A binder for this site on a RusA family crossover junction endodeoxyribonuclease must cover exposed hydrophobic side chains while accommodating the charged residues among them. The site consists largely of loops, bordered by a helix and strands. All structures and effects described here came from a structural model and remain predictions, untested by experiment.

Target sequence: MRFTIPGDPRTKKNSSQILRNRRTGKPFVAPSKAYAQYQRDCGWHLKSLFIDEPVNLKCTYYMRTRRKVDLTNLNSAICDVLVHHKVIKDDDSKIIVAMDGSRVRYDKENPRVEIEITRIED

Starting nanobody sequence: EVQLVESGGGLVQAGGSLRLFCAASGFTVSSYIMAWLRQAPGKRREWVALIEKGGGTYYADSVKDRFTISRDNAKNTVSLQMNSLKPEDTAIYFCARVASLDYDLWGQGTQVTVSS

Co-folded model of the target and the binder:
């Protein structure tokens, strides 16, 4: 199972904003409008399969620039996208057993995330 | 011999309601994850709703609180109740069966048109 999400890969850290609770006035951290839009747009490239079995999730992140980025933050953001769109039921260790082969690359002209989901038989 | 057949589509005014039906033959709907998807003109097919084997239901953000997926095991059918319809809901609606890593069975689709 393979998906390609076009666009520069995003993380939650780089897209977060501080909002205030309208009832209490207290600050809290929320995703930016840009990240929320990115998450919605990803759905057009995904299949809502509700996967509930052990898989390897291989993600190749083609960054638009050679900037520093944490692979773990990219992985976290993609897992949230896949859960949000019900591609996978949840991102716990009974489903995402491994992320073997996941890596960061560079492609200025075609930034994207290439996702490969494969079943793990134990 | 296995197939899915959708019905119940039609023309409705914005704010109206429609109920779609998906009749399954050759297999038992409760043994699979069943889904509704839709395809608007010029757009890719998008997921709308899903009912898991145990009966839990899940919805795309765009239809949450307006659409309800349900299953009738005695009739071997899945249905989609669509309320508060908007012109943006205009699409061909498909019933699909979910296999391990893909949709492995599709209906022919039924047209829903919501006029403003």
């Amino acid at each position: 199972m393979r998906f390609t999400i076009p666009g520069d890969p995003r993380t939650k850290k780089n897209s977060s904003q501080i909002l205030r609770n309208r009832r209490t006035g207290k600050p809290f951290v929320a995703p930016s409008k840009a990240y929320a839009q990115y998450q919605r747009d990803c759905g057009w490239h995904l299949k809502s399969l509700f996967i509930d079995e052990p898989v390897n999730l291989k993600c190749t992140y083609y960054m638009r620039t050679r900037r520093k980025v944490d692979l773990t933050n990219l992985n976290s953001a993609i897992c949230d996208v896949l859960v949000h769109h019900k591609v996978i039921k949840d991102d716990d260790s009974k489903i995402i057993v491994a992320m073997d082969g996941s890596r960061v690359r560079y492609d200025k002209e075609n930034p994207r995330v290439e996702i490969e989901i494969t079943r793990i038989e134990d | 011999e296995v197939q899915l057949v959708e019905s119940g589509g039609g023309l409705v005014q914005a704010g109206g309601s429609l109920r779609l039906f998906c009749a399954a033959s050759g297999f038992t709907v409760s043994s699979y994850i069943m889904a509704w998807l839709r395809q608007a003109p010029g757009k890719r097919r998008e997921w709308v709703a899903l009912i898991e084997k145990g009966g839990g239901t899940y919805y795309a953000d765009s239809v949450k609180d307006r659409f309800t997926i349900s299953r009738d095991n005695a009739k071997n059918t899945v249905s989609l109740q669509m309320n508060s319809l908007k012109p943006e809901d205009t699409a061909i609606y498909f019933c699909a069966r979910v296999a391990s890593l893909d949709y492995d069975l599709w209906g022919q689709g039924t047209q829903v048109t919501v006029s403003s």

Residues were numbered sequentially along each chain, without an antibody numbering scheme. In the starting model, the binder's Ile33 (CDR1) and Leu50, Glu52 and Tyr58 (CDR2) surrounded target Phe50. The binder's CDR3 lay against target Met1, Lys47, Ser48, Leu49 and Ile51, while its framework reached target Trp44, Ser48, His84 and Lys86. Each mutant was made from the best design so far and compared with it.

The binder with E52D+Y58N was predicted to outbind the starting design. Both shortened CDR2 side chains still touched target Phe50, although Asn58 lacked the tyrosine's contact with target Lys86. Elsewhere, binder Arg44 gained a hydrogen bond to the backbone of target Trp44, binder Leu101 reached target Glu53 and Ile117, and binder Asp61 lost its hydrogen bond to target His84. The smaller residues may have let the nanobody settle differently, but their contributions could not be separated. Both mutations were carried forward.

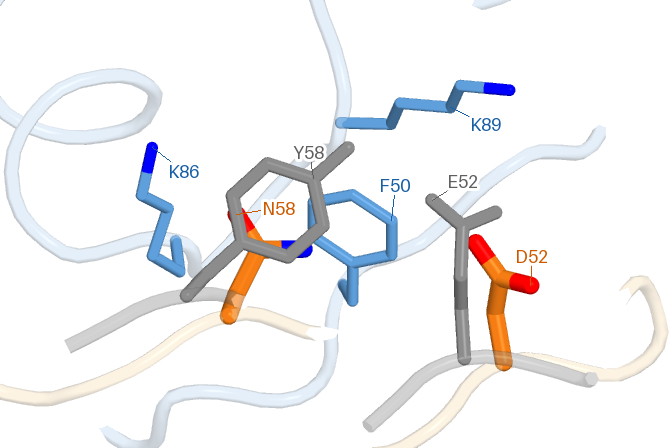
E52D+Y58N near target Phe50, Lys86 and Lys89, with old side chains in gray, new ones in orange and target residues in blue. Each close-up shows one of several predicted models, with close polar atoms joined by dashes; the text counts only contacts that most of the models share.

L101F+D102G was likely, relative to the best design so far, to be highly detrimental to binding. In CDR3, Leu101 had nestled against target Ile51, Glu53, Ile117, Thr118 and Arg119, while Asp102 had touched target Met1 and formed a salt bridge with target Lys47. The model could not place the mutant reliably, so its contacts were unknown. A rigid ring may have fitted the leucine's space poorly, and glycine removed a charge while making the loop more flexible. The pair was discarded.

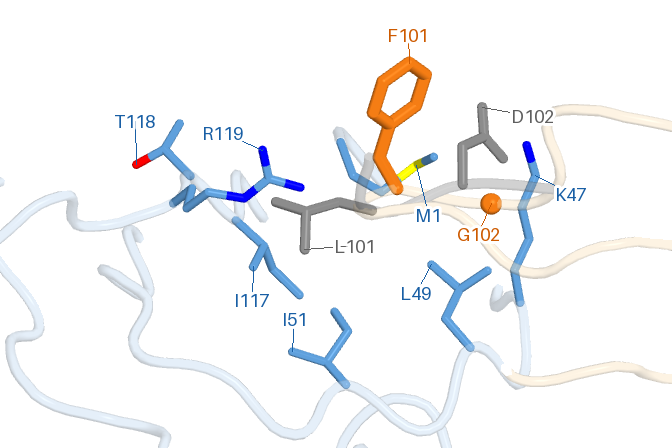
L101F+D102G laid onto the earlier design's pose, near target Met1, Lys47, Ile51 and Ile117.

Swapped into the best design so far, D102I severely impaired predicted binding, and no dependable complex emerged. Isoleucine could in principle lie against target Met1, but it could not pair with the positive charge of target Lys47. Because this mutation was made alone, it suggested that hydrophobic bulk was no substitute for the carboxylate. Asp102 was retained.

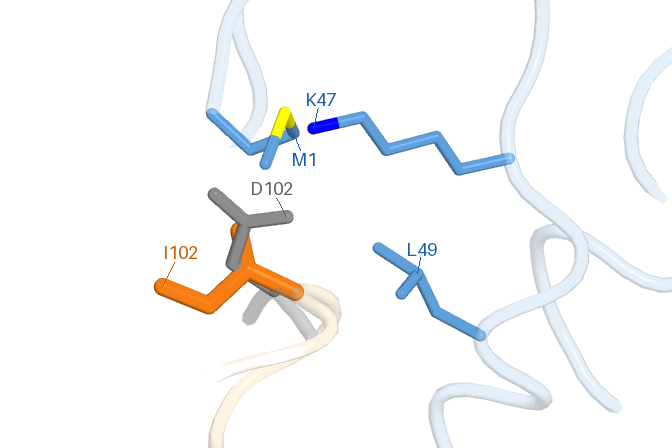
D102I superimposed on the earlier design's pose, beside target Met1, Lys47 and Leu49.

With S100A+D102G, the binder's modelled hold on the target became much looser, and its position was uncertain. Ser100 in CDR3 had only grazed target Arg119, so alanine seemed to give up little. Loss of the salt bridge from Asp102 to target Lys47 was the more plausible cause, although this mutant did not isolate it. Neither mutation was kept.

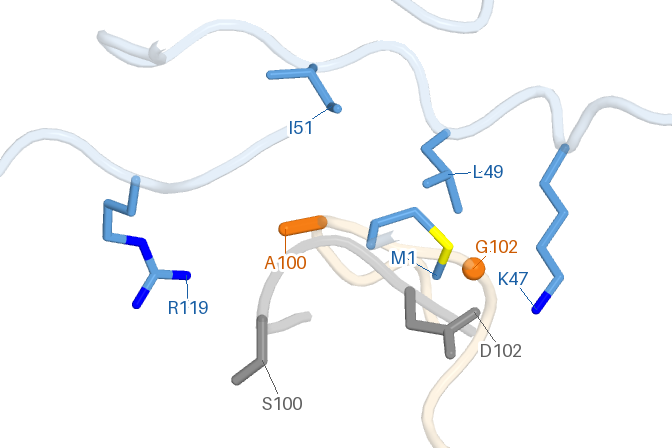
S100A+D102G placed on the earlier design's pose, with target Met1, Lys47 and Arg119.

As a result of Y103K, predicted affinity decreased sharply. Tyr103 in CDR3 had rested against target Lys47 and Leu49 and hydrogen-bonded to the backbone of target Ser48, whereas the mutant had no well-defined binding mode. Lysine lacked the flat ring and would have brought a positive charge close to target Lys47, either of which could explain the loss. The tyrosine stayed.

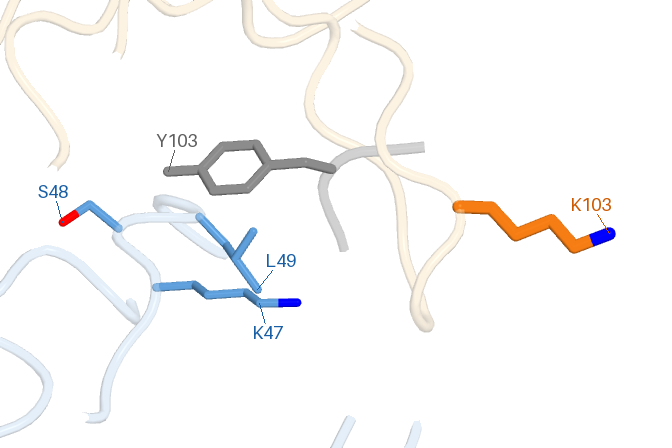
Y103K overlaid on the earlier design's pose, next to target Lys47, Ser48 and Leu49.

The V98Y+L101I variant was computed to bind the target far worse and could not be docked with confidence. Val98 in CDR3 had made a compact hydrophobic contact with target Leu49, which tyrosine might have overcrowded. Isoleucine preserved the size of Leu101 but branched closer to the backbone, possibly spoiling its fit near target Ile51 and Ile117. Either could have been responsible, and both were dropped.

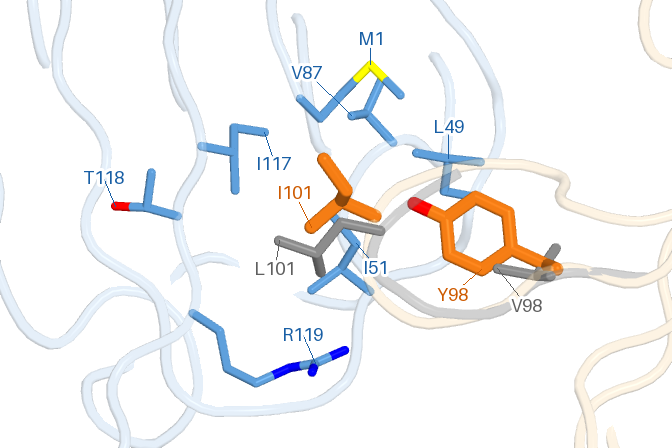
V98Y+L101I laid onto the earlier design's pose, near target Leu49, Ile51 and Ile117.

The binder with D52F+L101I+Y103D was expected to underperform the best design so far by a wide margin. The mutations put a bulky ring where Asp52 had met target Phe50, reshaped the side chain facing target Ile51, and removed the tyrosine lying along target Lys47 to Leu49. No trustworthy arrangement was found. Given the result with Y103K, loss of the tyrosine might have sufficed, even with a replacement whose charge complemented target Lys47. The mutant was set aside.

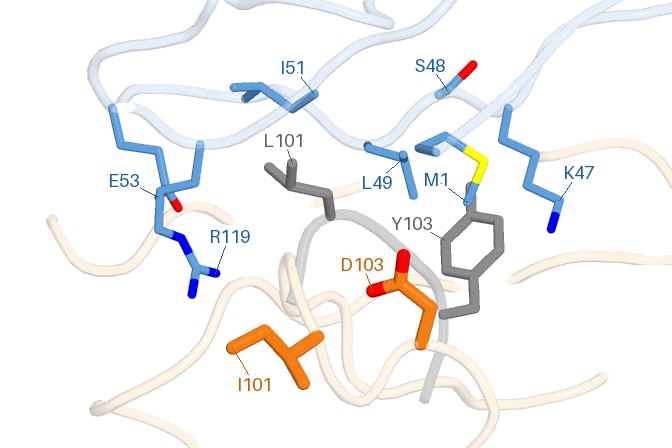
L101I and Y103D superimposed on the earlier design's pose, with target Lys47, Ser48, Leu49 and Ile51.

D52Y+L101Y was likely to be strongly detrimental to binding. Tyrosines replaced both the short aspartate beside target Phe50 and the leucine against target Ile51 and Ile117, and the model gave no reliable contacts for either. Aromatic rings often suit hydrophobic surfaces, but one or both of these spaces may have been too confined. Neither mutation was adopted.

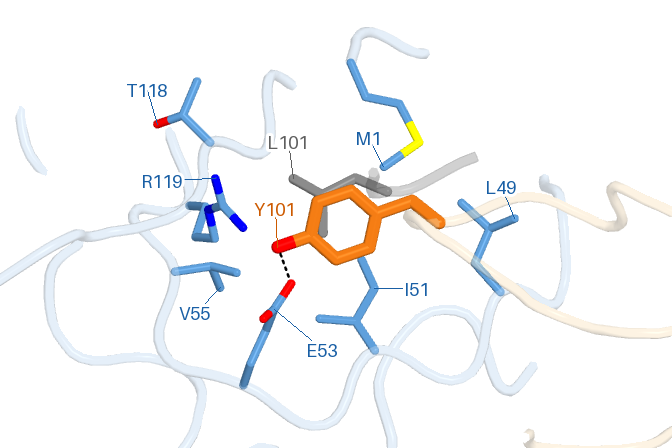
L101Y among target Leu49, Ile51, Glu53, Val55 and Arg119.

Introducing I33T+V98T impaired predicted binding. In CDR1, Thr33 no longer kept the contact that Ile33 had made with target Phe50, and in CDR3, Thr98 only brushed target Leu49, against which Val98 had packed. Threonine resembles valine in shape but carries a hydroxyl in place of a methyl group, so the loss probably reflected poorer cover of these nonpolar target residues. The pair was not kept.

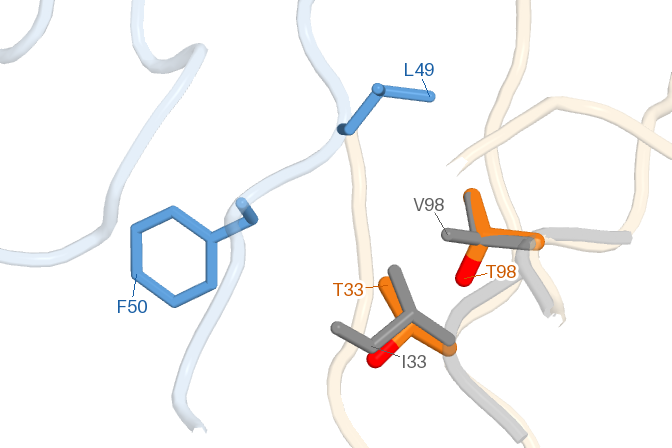
I33T+V98T beside target Leu49 and Phe50.

With S100N, the binder's modelled hold on the target became tighter. Where Ser100 had scarcely reached target Arg119, Asn100 formed a hydrogen bond with it. The amide extends farther than the serine hydroxyl and offers a carbonyl oxygen suited to arginine's donor groups, which plausibly accounted for the gain. This single mutation was carried forward.

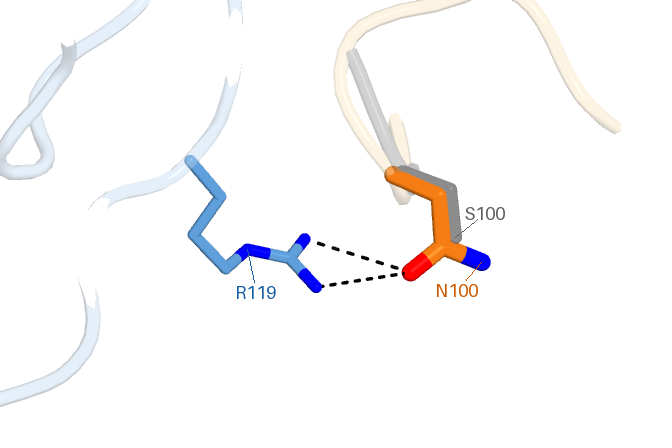
S100N next to target Arg119.

As a result of N58Y+V98I+N100S, predicted affinity decreased. Tyr58 still touched target Phe50 and Ile98 still touched target Leu49, but the return to Ser100 gave up the hydrogen bond to target Arg119. Binder Ile33 and Asp52 also lost contact with target Phe50, perhaps because the larger side chains shifted the fit. Reversing S100N probably contributed, leaving the separate effects of the other mutations unclear. Asn58, Val98 and Asn100 were retained.

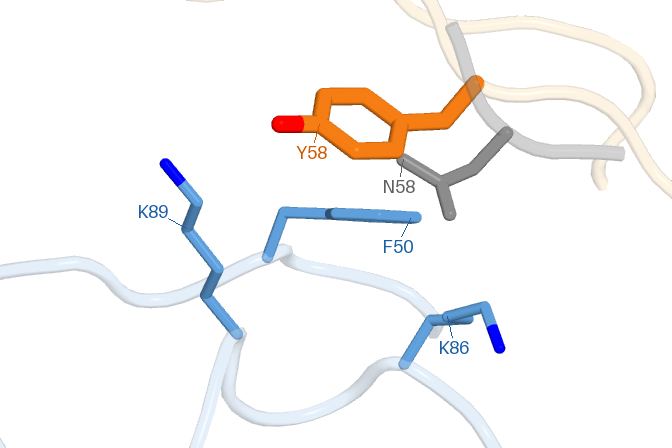
N58Y near target Phe50, Lys86 and Lys89.

The N58R+D102S variant was predicted to bind the target much worse, with no settled orientation. Arginine replaced the asparagine beside target Phe50, adding positive charge near target Lys86, while serine could not sustain the salt bridge to target Lys47. Both mutations plausibly worsened the electrostatic match to this lysine-bearing surface, and both were discarded.

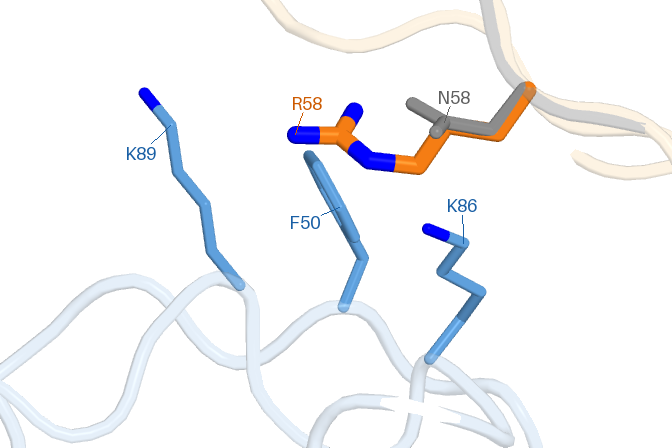
N58R placed on the earlier design's pose, near target Phe50, Lys86 and Lys89.

In the model, the binder with D52F+D102V fell far short of the best design so far and could not be positioned reliably. Hydrophobic residues replaced the aspartates facing target Phe50 and target Lys47. Valine at 102 resembled the isoleucine already tested alone and probably shared its drawback, so little could be concluded about Phe52. Both aspartates stayed.

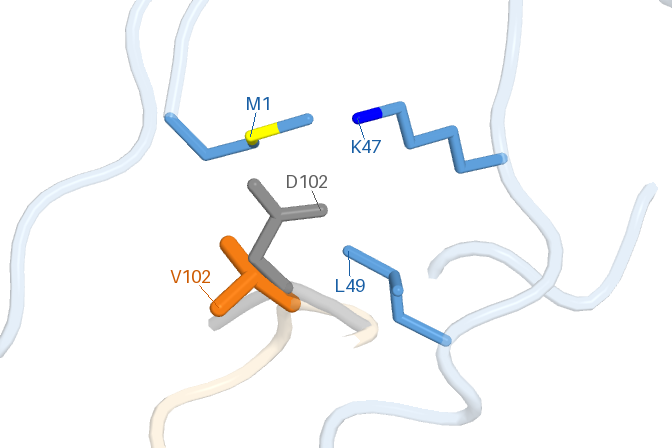
D102V overlaid on the earlier design's pose, beside target Met1, Lys47 and Leu49.

D52E+D102L was likely to be very damaging to binding, and the modelled complex was too uncertain to interpret. Glu52 restored the starting residue, which had been able to contact target Phe50. Leucine at 102 branches at the same carbon as aspartate but is uncharged, again pointing to the lost pairing with target Lys47 as the probable cause. The mutant was not pursued.

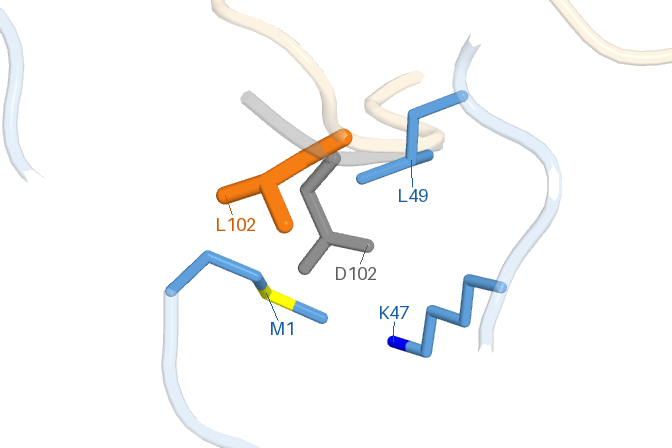
D102L laid onto the earlier design's pose, with target Met1, Lys47 and Leu49.

Swapped into the best design so far, L50D+N58S+D102L greatly weakened predicted binding and left no credible docking arrangement. Besides removing the salt bridge to target Lys47, it put a charge where binder Leu50 had covered target Phe50 and shortened residue 58 beside the same ring. Burying a carboxylate against a nonpolar surface is generally costly, but its effect was confounded by the loss of Asp102. None of the mutations was kept.

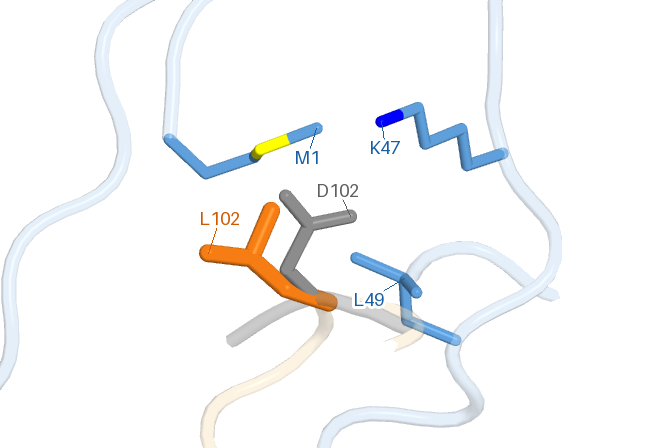
D102L from the triple mutant, superimposed on the earlier design's pose near target Met1, Lys47 and Leu49.

With I33V+G54A+N58Q, the binder's computed hold on the target became tighter. Gln58 preserved the contact with target Phe50 and added a hydrogen bond to target Lys86, presumably because its extra methylene extended the amide's reach. Val33 only skimmed target Leu49 and Phe50, less contact with the ring than Ile33 had made, and CDR2 position 54 had no lasting target contact as glycine or alanine. The new hydrogen bond was the most evident explanation, though it was not tested alone. All three mutations were carried forward.

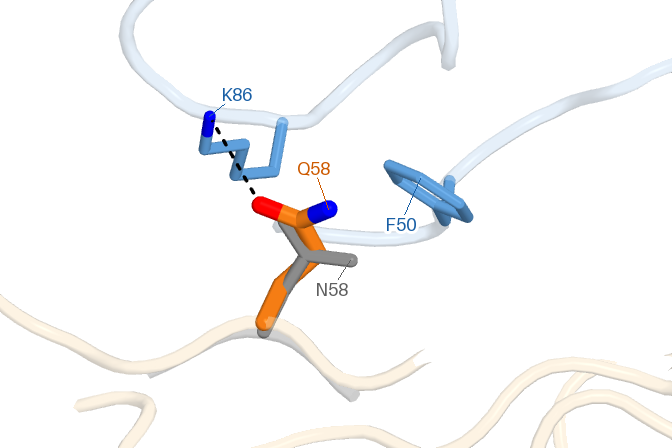
N58Q beside target Phe50 and Lys86.

As a result of L50M+D52E+V98L, predicted affinity dropped steeply. Binder Leu50 and Asp52 had packed against target Phe50, and Val98 against target Leu49, but the mutant could not be located on the target with any certainty. Each replacement kept the original chemical character while reaching farther, which suggested a problem of fit that could not be assigned to one position. The mutations were discarded.

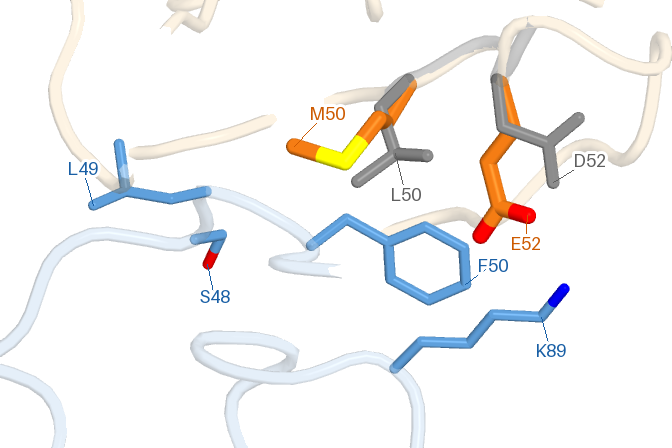
L50M and D52E placed on the earlier design's pose, near target Ser48, Leu49, Phe50 and Lys89.

The best design overall carried I33V+E52D+G54A+Y58Q+S100N. It was predicted to bind far better than the starting nanobody, and its interface was modelled with confidence.

Final sequence: EVQLVESGGGLVQAGGSLRLFCAASGFTVSSYVMAWLRQAPGKRREWVALIDKAGGTQYADSVKDRFTISRDNAKNTVSLQMNSLKPEDTAIYFCARVANLDYDLWGQGTQVTVSS

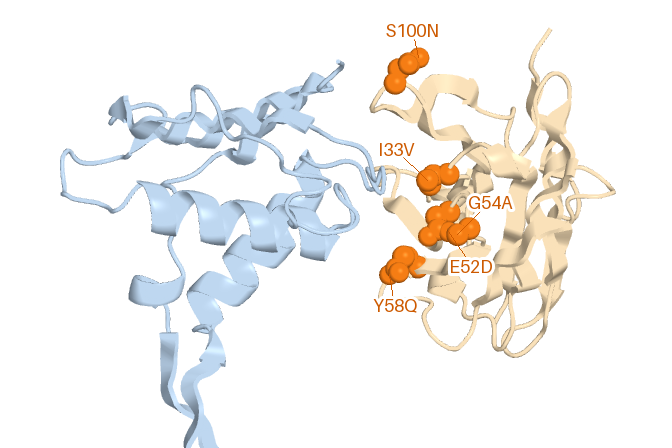
The whole final complex, with the target in pale blue, the binder in pale orange and side chains that differ from the start as orange spheres.

The predictions favored a binder anchored by CDR3, with Asp102 forming a salt bridge to target Lys47 and Tyr103 lying against target Lys47 and Leu49 while hydrogen-bonding to the Ser48 backbone. Single mutations supported both choices. They also favored compact hydrophobic residues, namely Val98 on target Leu49, Leu101 against target Ile51 and Ile117, and Leu50 on target Phe50, although these were varied only in combination. Binder Arg44 and Trp47 added framework contacts with target Trp44, Ser48 and Lys86.

Beside target Phe50, the preferred residues were a short Asp52 and a Gln58 whose amide could reach target Lys86. An amide was also favored at binder position 100, though its hydrogen bond to target Arg119 was not among the final model's main contacts. The predictions argued most clearly against removing the charge at 102 or the ring at 103. More tentatively, they disfavored bulkier residues at 52, 98 and 101, polar replacements at 33, 50 and 98, and added positive charge near the target's lysines.